Mutating a nanobody against a Lachnospiraceae DUF5105 protein

The target is a DUF5105 domain-containing protein from Lachnospiraceae.

Target sequence, possibly a single domain: MKKGKKPVLRKVGITALLLFSAFGLSACKPKYGKNETPVMTTAAANVEINMDFDQIHNDVVENMDPKDYPFVKSLNISGDNSTKMVTVTAEIMDNVSTEALNLFLKNLMENIANEAAIQDFRYTRSTDTEFGSFFKKYGVHYTITRGEETVEDVTVNPGDSFPFQG

Starting nanobody, numbered sequentially rather than by an antibody scheme: QVKLEESGGGLVQAGGSLRLSCAASGSIGGIDYLGWFRQAPGKEREFVADIFTGTGIKYYADSVKGRFTIYRDNYKNTVYLQMNSLKPEDTAVYYCNAEFVSEDIDYWGQGTQVTVSS

The two are predicted to dock like this:
């Protein structure tokens, strides 16, 4: 019953027919738990999942080891689920090129979107050319400082492109 | 088409270690994420860990952080899951997964059983 593999995911009745397990009553399953063609229910599809931004911060900082970005002196990620805004603050050293800063910001936002998608499977994850879909729903306010000088102070609304991506 | 073949599962005592391997073959050049899910009896399949092939950055479920390590070989066709400090709660069938994000396509291995006894 749970034998399919492929592709065409199926059917009615959770344990049914040709390919993968599950039946027609199955809720829309997360990509990470999905084993068949989902049958969407209003409750499952419409559930709002609040992000745990402390966990996003910890996970992103772990993934983006400061040794890989030696010009970044500090980084903080927080957010507000009611306003749908992520807040990023980072302090950088002097003499950081625009190219290096933009690459850091690109990788940072990719990571934030990816960690959000781990908390809520309905978000897609980033690719080499697109940020994950978390940023279609949440905006970002990011502030970059160098000493006491603010170098960037940018708000990107949900669905808008980041300026460092071109 | 992508084929995924897992190995390395088995029986181990709590606190022990095990290493899973997944060999990917076929049209593997377009894979965005390569990694592992698991499914315990009576539970839904859950994410364990994977690697974003674009940057090499690794992602872990909270339940395995600090205990499991994912990595790829130099030829990038095999992904490994080193599992340390195993607990009975880690007992599950572990599935290798390859994801093509833009195509919304996932490929799955047949699974390898990991059983952790107390």
């Amino acid at each position: 019953m749970k034998k399919g593999k492929k592709p065409v995911l199926r059917k009615v009745g959770i344990t049914a027919l040709l390919l993968f397990s599950a039946f027609g009553l199955s809720a829309c399953k997360p990509k990470y738990g999905k084993n068949e063609t989902p049958v969407m229910t209003t409750a499952a599809a419409n559930v709002e999942i609040n992000m745990d931004f402390d966990q996003i911060h910890n996970d992103v900082v772990e993934n983006m080891d400061p040794k890989d970005y030696p010009f970044v002196k500090s980084l903080n990620i927080s957010g507000d689920n009611s306003t749908k805004m992520v807040t990023v603050t980072a302090e950088i050293m002097d003499n950081v090129s625009t190219e290096a800063l933009n690459l850091f910001l690109k990788n940072l936002m990719e990571n934030i979107a990816n960690e959000a998608a781990i908390q809520d499977f309905r978000y897609t994850r980033s690719t080499d050319t697109e940020f994950g879909s978390f940023f279609k729903k949440y905006g970002v306010h990011y502030t970059i400082t160098r000493g006491e000088e603010t170098v960037e102070d940018v708000t990107v609304n949900p669905g808008d492109s980041f300026p460092f991506q071109g | 088409q992508v084929k995924l073949e897992e190995s390395g599962g088995g029986l181990v005592q709590a606190g022990g270690s095990l290493r899973l391997s997944c060999a990917a073959s076929g049209s593997i050049g377009g894979i965005d994420y390569l990694g592992w899910f698991r499914q315990a009896p009576g539970k839904e399949r859950e994410f364990v860990a994977d690697i974003f092939t674009g940057t090499g950055i690794k992602y872990y479920a909270d339940s395995v952080k600090g205990r499991f390590t994912i990595y790829r070989d130099n030829y990038k066709n095999t992904v490994y899951l080193q599992m340390n400090s195993l607990k009975p709660e880690d007992t599950a069938v572990y599935y290798c997964n390859a994801e093509f994000v833009s195509e919304d396509i996932d490929y799955w291995g047949q699974g390898t059983q990991v059983t952790v006894s107390s």

All structures and effects on binding described here come from computational prediction, not from experiments at the bench.

1. Relative to the starting design, our first reference, Gly54Ser in CDR2 seems to favor complex formation in the prediction. Glycine only grazes the target's Asp128, whereas serine hydrogen-bonds to it, and the binder settles into a different pose. A small hydroxyl donor is a natural partner for a carboxylate, which probably accounts for the gain. The Ser54 design becomes the reference.

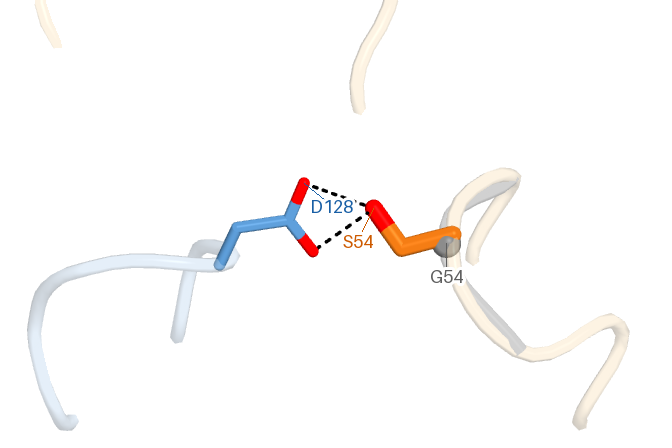
Gly54Ser beside target Asp128, with the old residue in gray, the new one in orange and the target in blue. In every panel, a dashed line is a polar contact in that particular model; the text follows the consensus of the predictions, so the two can differ.

2. Asp50Tyr in CDR2 may leave the binder with far lower predicted potency than the reference. Asp50 forms a salt bridge with the target's Arg125, and with tyrosine there the binder cannot be placed reliably on the target. The mutation removes a negative charge and adds a bulky ring, so lost attraction, crowding or both could be responsible. Asp50 stays.

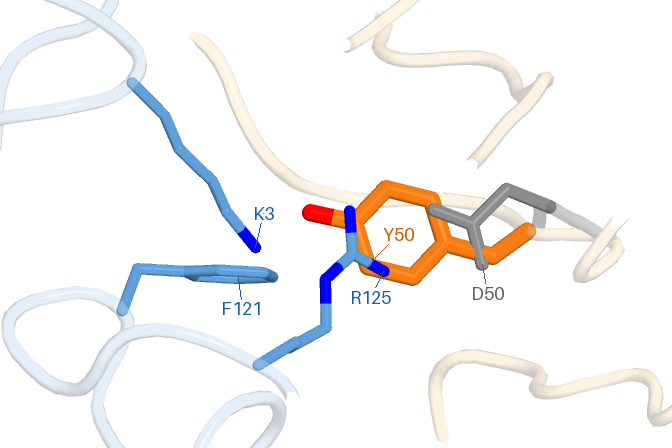
Asp50Tyr laid onto the reference pose, with target Lys3, Phe121 and Arg125.

3. Following Phe52Lys in CDR2, the binder is expected to bind more tightly than the reference. Phenylalanine rests against Ser126 and Thr127 in a target loop, while lysine, in a shifted pose, makes a salt bridge with that loop's Asp128. This stretch is polar and carries a negative charge, so a flexible cation plausibly suits it better than a hydrophobic ring. Lys52 is carried forward with Ser54.

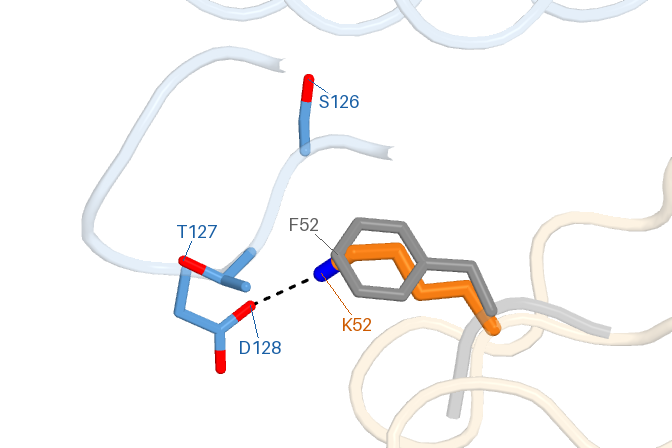
Phe52Lys next to target Ser126, Thr127 and Asp128.

4. Compared with the reference, Ile57Phe in CDR2 appears to promote formation of the modelled complex. Isoleucine lies against the target's Asn63, and phenylalanine extends that contact to Asn107 and Asn111. As the pose adjusts, binder Lys52 comes to rest on target Glu110, while framework residues Phe37 and Phe47 lose their contact with target Phe121. The likely benefit is that a broad, flat ring covers these helical asparagines better than a branched chain does. Phe57 joins the reference.

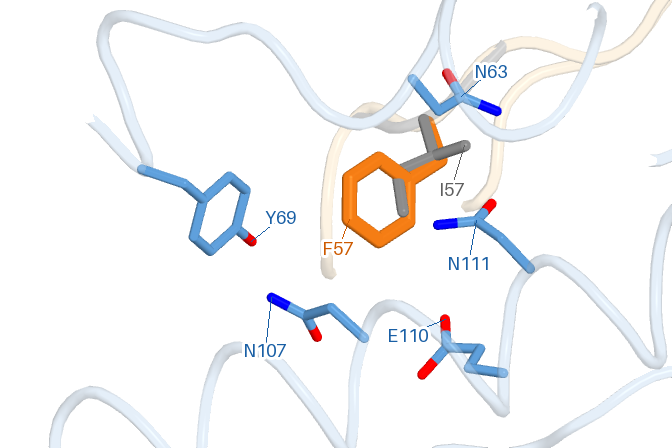
Ile57Phe among target Asn63, Tyr69, Asn107, Glu110 and Asn111.

5. Phe57Leu is predicted to make the binder less potent than the reference. Where the ring sits against the target's Asn63, Asn107 and Asn111, leucine merely brushes Asn63 and Asn111. The binder moves, and although its Phe47 regains target Phe121, its Lys52 no longer leans on target Glu110 and Thr127. With both isoleucine and leucine behind phenylalanine, the position seems to need aromatic shape as well as hydrophobicity. Phe57 is kept.

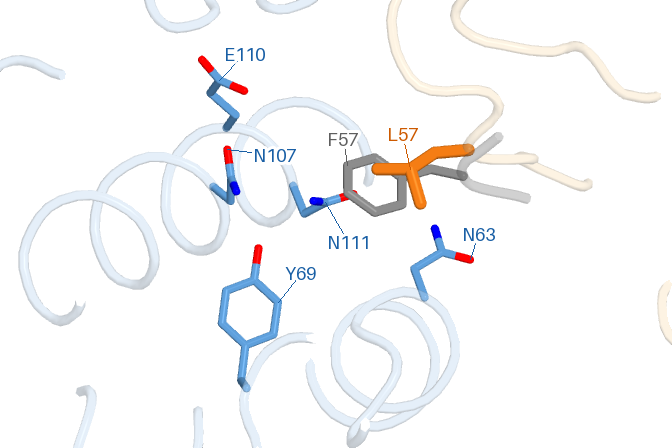
Phe57Leu with target Asn63, Tyr69, Asn107, Glu110 and Asn111.

6. After Tyr33Gln in CDR1, the binder is expected to hold the target far less tightly than the reference does. Tyr33 hydrogen-bonds to the target's Asn114 and to the backbone of its Ser126, and lies against its Arg125. The glutamine variant yields no trustworthy arrangement of the complex. Glutamine can form hydrogen bonds too, but presumably lacks the reach and rigid surface to replace tyrosine here. The reference is unchanged.

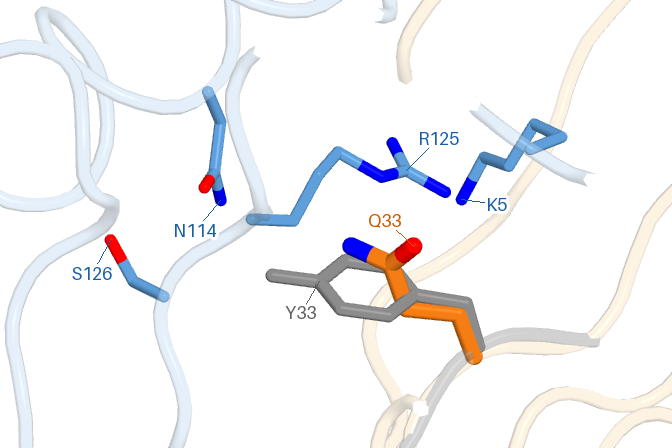
Tyr33Gln laid onto the reference pose, with target Lys5, Asn114, Arg125 and Ser126.

7. Relative to the reference, Tyr33Glu seems to strongly disfavor complex formation in the prediction. An acid could in principle pair with the target's Arg125, but no dependable binding mode emerges. A nearby opposite charge apparently cannot make up for the ring's contact with that arginine and the hydrogen bonds to target Asn114 and Ser126. Tyr33 stays.

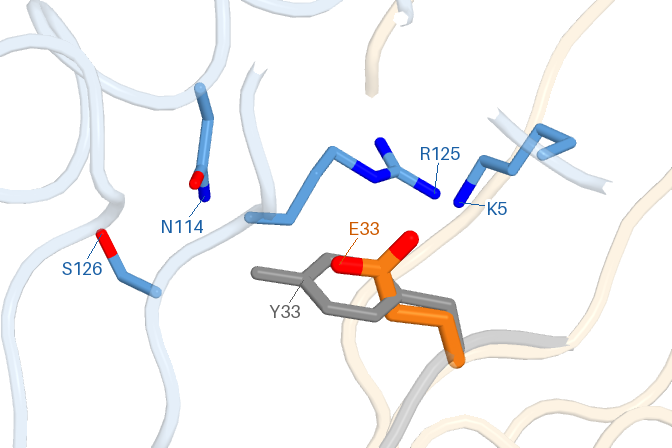
Tyr33Glu laid onto the reference pose, with target Lys5, Asn114, Arg125 and Ser126.

8. Asp104Asn in CDR3 may leave the binder's predicted potency about equal to that of the reference. Asp104 has no consistent partner on the target, and asparagine only skims the target's Pro7 and Val8. The pose shifts and binder Phe57 picks up target Glu110, with no clear net benefit. The position looks peripheral, which would explain why removing its charge matters little. The mutation is not carried forward.

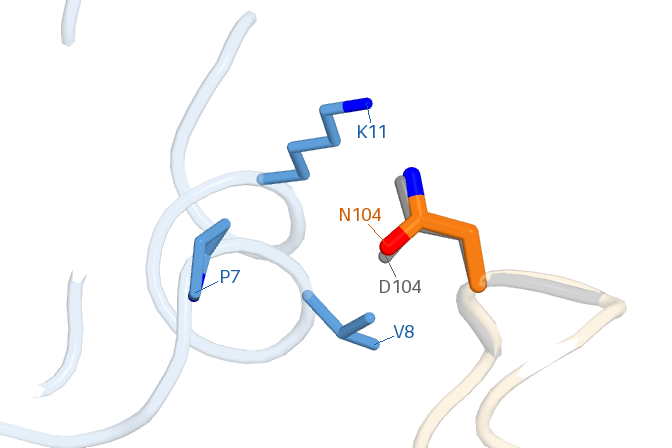
Asp104Asn near target Pro7, Val8 and Lys11.

9. Following Lys58Met in CDR2, the binder is predicted to bind much more weakly than the reference. Lys58 hydrogen-bonds to the target's Asn63 through its backbone, and the methionine variant has no well-defined placement on the target. Methionine has the same backbone atoms, so this contact does not explain the loss. An effect on loop conformation or overall electrostatics is possible, but that is a guess. Lys58 is retained.

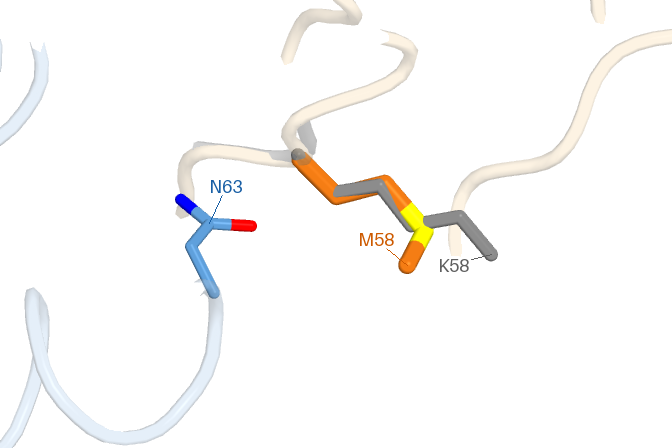
Lys58Met laid onto the reference pose, with target Asn63.

10. Against the reference, Tyr33Arg appears to hinder formation of the modelled complex severely. The tyrosine's contacts with target Asn114, Arg125 and Ser126 give way to a pose too uncertain to interpret. Arginine is long and has a flat end, but it would put a positive charge beside the target's Arg125. Since neutral and acidic replacements also fare badly, losing tyrosine is a simpler explanation than repulsion alone. The reference stands.

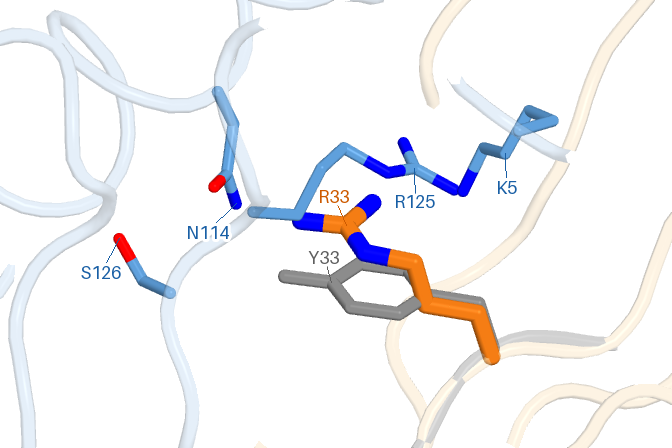
Tyr33Arg laid onto the reference pose, with target Lys5, Asn114, Arg125 and Ser126.

11. Asp50Glu is computed to render the binder less potent than the reference. Both acids form a salt bridge with the target's Arg125, though the pose changes with glutamate. Its extra methylene may require a less favorable fit to keep that pairing. The penalty is milder than with tyrosine, suggesting that charge and a short side chain both matter. Asp50 remains.

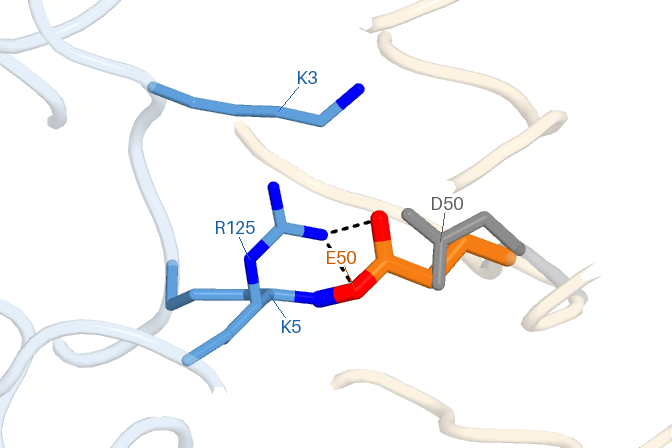
Asp50Glu with target Lys3, Lys5 and Arg125.

12. With Tyr33Pro, the binder is expected to bind far less tightly than the reference. No convincing complex is found. Proline's side chain offers neither hydrogen bonds to target Asn114 and Ser126 nor an aromatic face for target Arg125, and it may also distort the binder's backbone. Tyr33 is again kept.

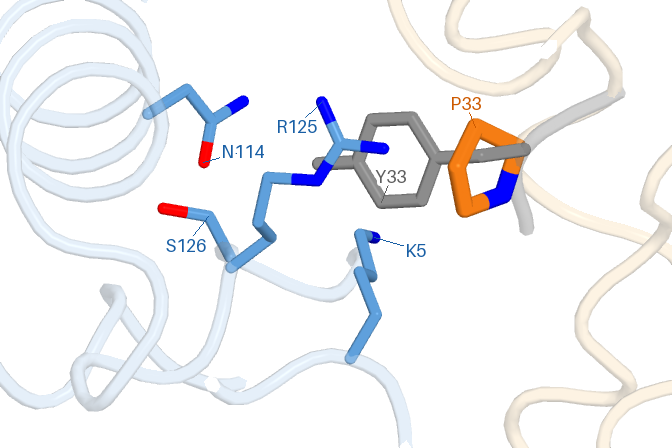
Tyr33Pro laid onto the reference pose, with target Lys5, Asn114, Arg125 and Ser126.

13. Relative to the reference, Ser54Phe seems to make the predicted complex much less favorable. Phenylalanine cannot supply serine's hydrogen bond to the target's Asp128, and the variant's position on the target is unresolved. Glycine also lacks that bond yet still gives a defined complex, so the added problem is probably a large hydrophobic ring beside a carboxylate. Ser54 stays.

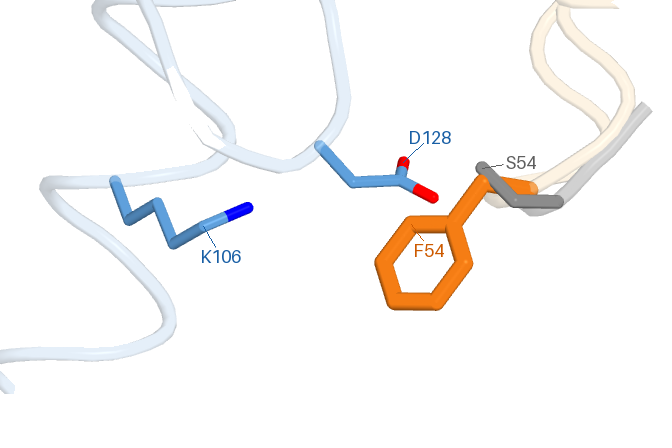
Ser54Phe laid onto the reference pose, with target Lys106 and Asp128.

14. Glu99Trp in CDR3 may raise the binder's predicted potency above that of the reference. Glutamate forms a salt bridge with the target's Arg125, whereas tryptophan lies against both that arginine and target Lys6. The pose shifts, and binder Phe57 gains contact with target Glu110. An indole suits long basic side chains through nonpolar and possibly cation–π interactions, and the lost bridge may be dispensable because binder Asp50 already pairs with the same arginine. Trp99 enters the reference.

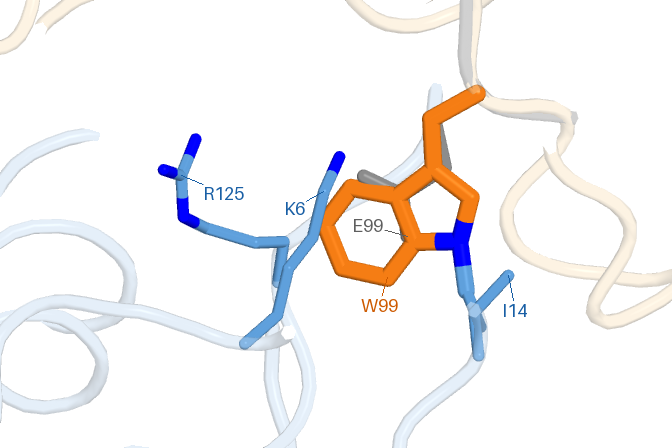
Glu99Trp with target Lys6, Ile14 and Arg125.

15. Following Phe57Tyr, the binder is predicted to bind about as tightly as the reference. The ring still covers target Asn63, Asn107 and Asn111, and adds hydrogen bonds to target Tyr69 and Asn107 while losing contact with Glu110. In the shifted pose, the target's Arg10 meets binder Trp99 and forms a salt bridge with binder Asp106. The new polar contacts may only repay the cost of shedding water, leaving the shared ring as the useful feature. Phe57 is retained.

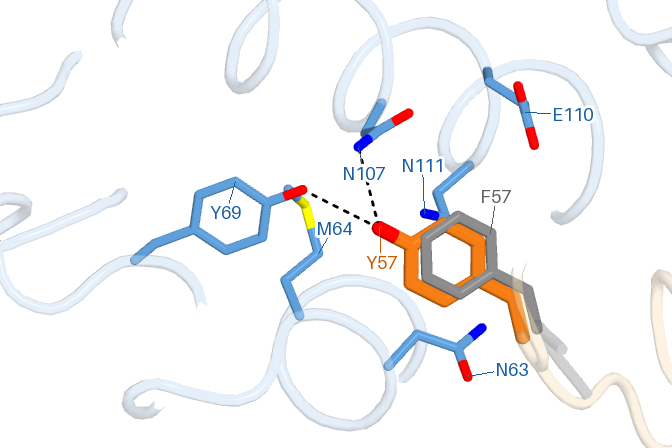
Phe57Tyr among target Asn63, Met64, Tyr69, Asn107, Glu110 and Asn111.

The best design overall is Phe52Lys/Gly54Ser/Ile57Phe/Glu99Trp. It is predicted to bind far better than the starting nanobody, and its interface is modelled with confidence.

Final sequence: QVKLEESGGGLVQAGGSLRLSCAASGSIGGIDYLGWFRQAPGKEREFVADIKTSTGFKYYADSVKGRFTIYRDNYKNTVYLQMNSLKPEDTAVYYCNAWFVSEDIDYWGQGTQVTVSS

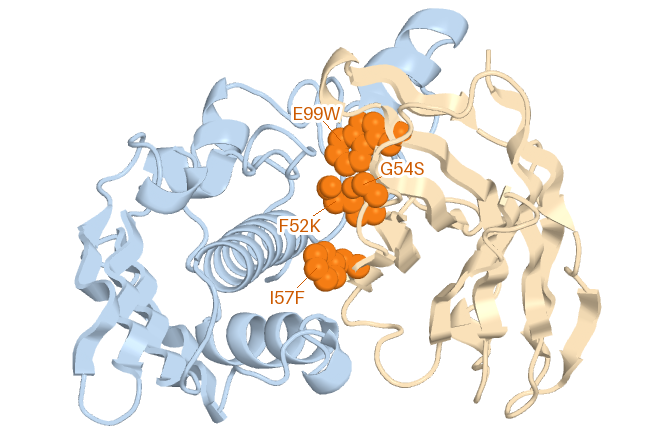
The whole final complex, with the target in pale blue, the binder in pale orange and the side chains of Phe52Lys/Gly54Ser/Ile57Phe/Glu99Trp as orange spheres.

The predictions favor a binder that closely matches the target loop from Arg125 to Asp128. Around the arginine, that means tyrosine at binder position 33, the short acid aspartate at 50, and tryptophan in preference to another acid at 99. Target Asp128 is best served by a small hydrogen-bond donor, serine, at binder position 54 and by lysine at 52, which in the final model also pairs with target Glu110.

On the target's helices, the predictions favor an aromatic ring at binder position 57, either phenylalanine or tyrosine, with Lys58 kept beside it. The binder's Tyr59 hydrogen-bonds to target Asn111 and Asn114, its Phe47 rests on target Ile118, and its Lys65 pairs with target Asp59 and Glu62, although no trial tests those binder positions.

The changes to avoid in the binder, going by the predictions, are replacing Tyr33, enlarging Asp50, putting a bulky hydrophobe at 54, using a branched aliphatic residue at 57, and exchanging Lys58 for methionine.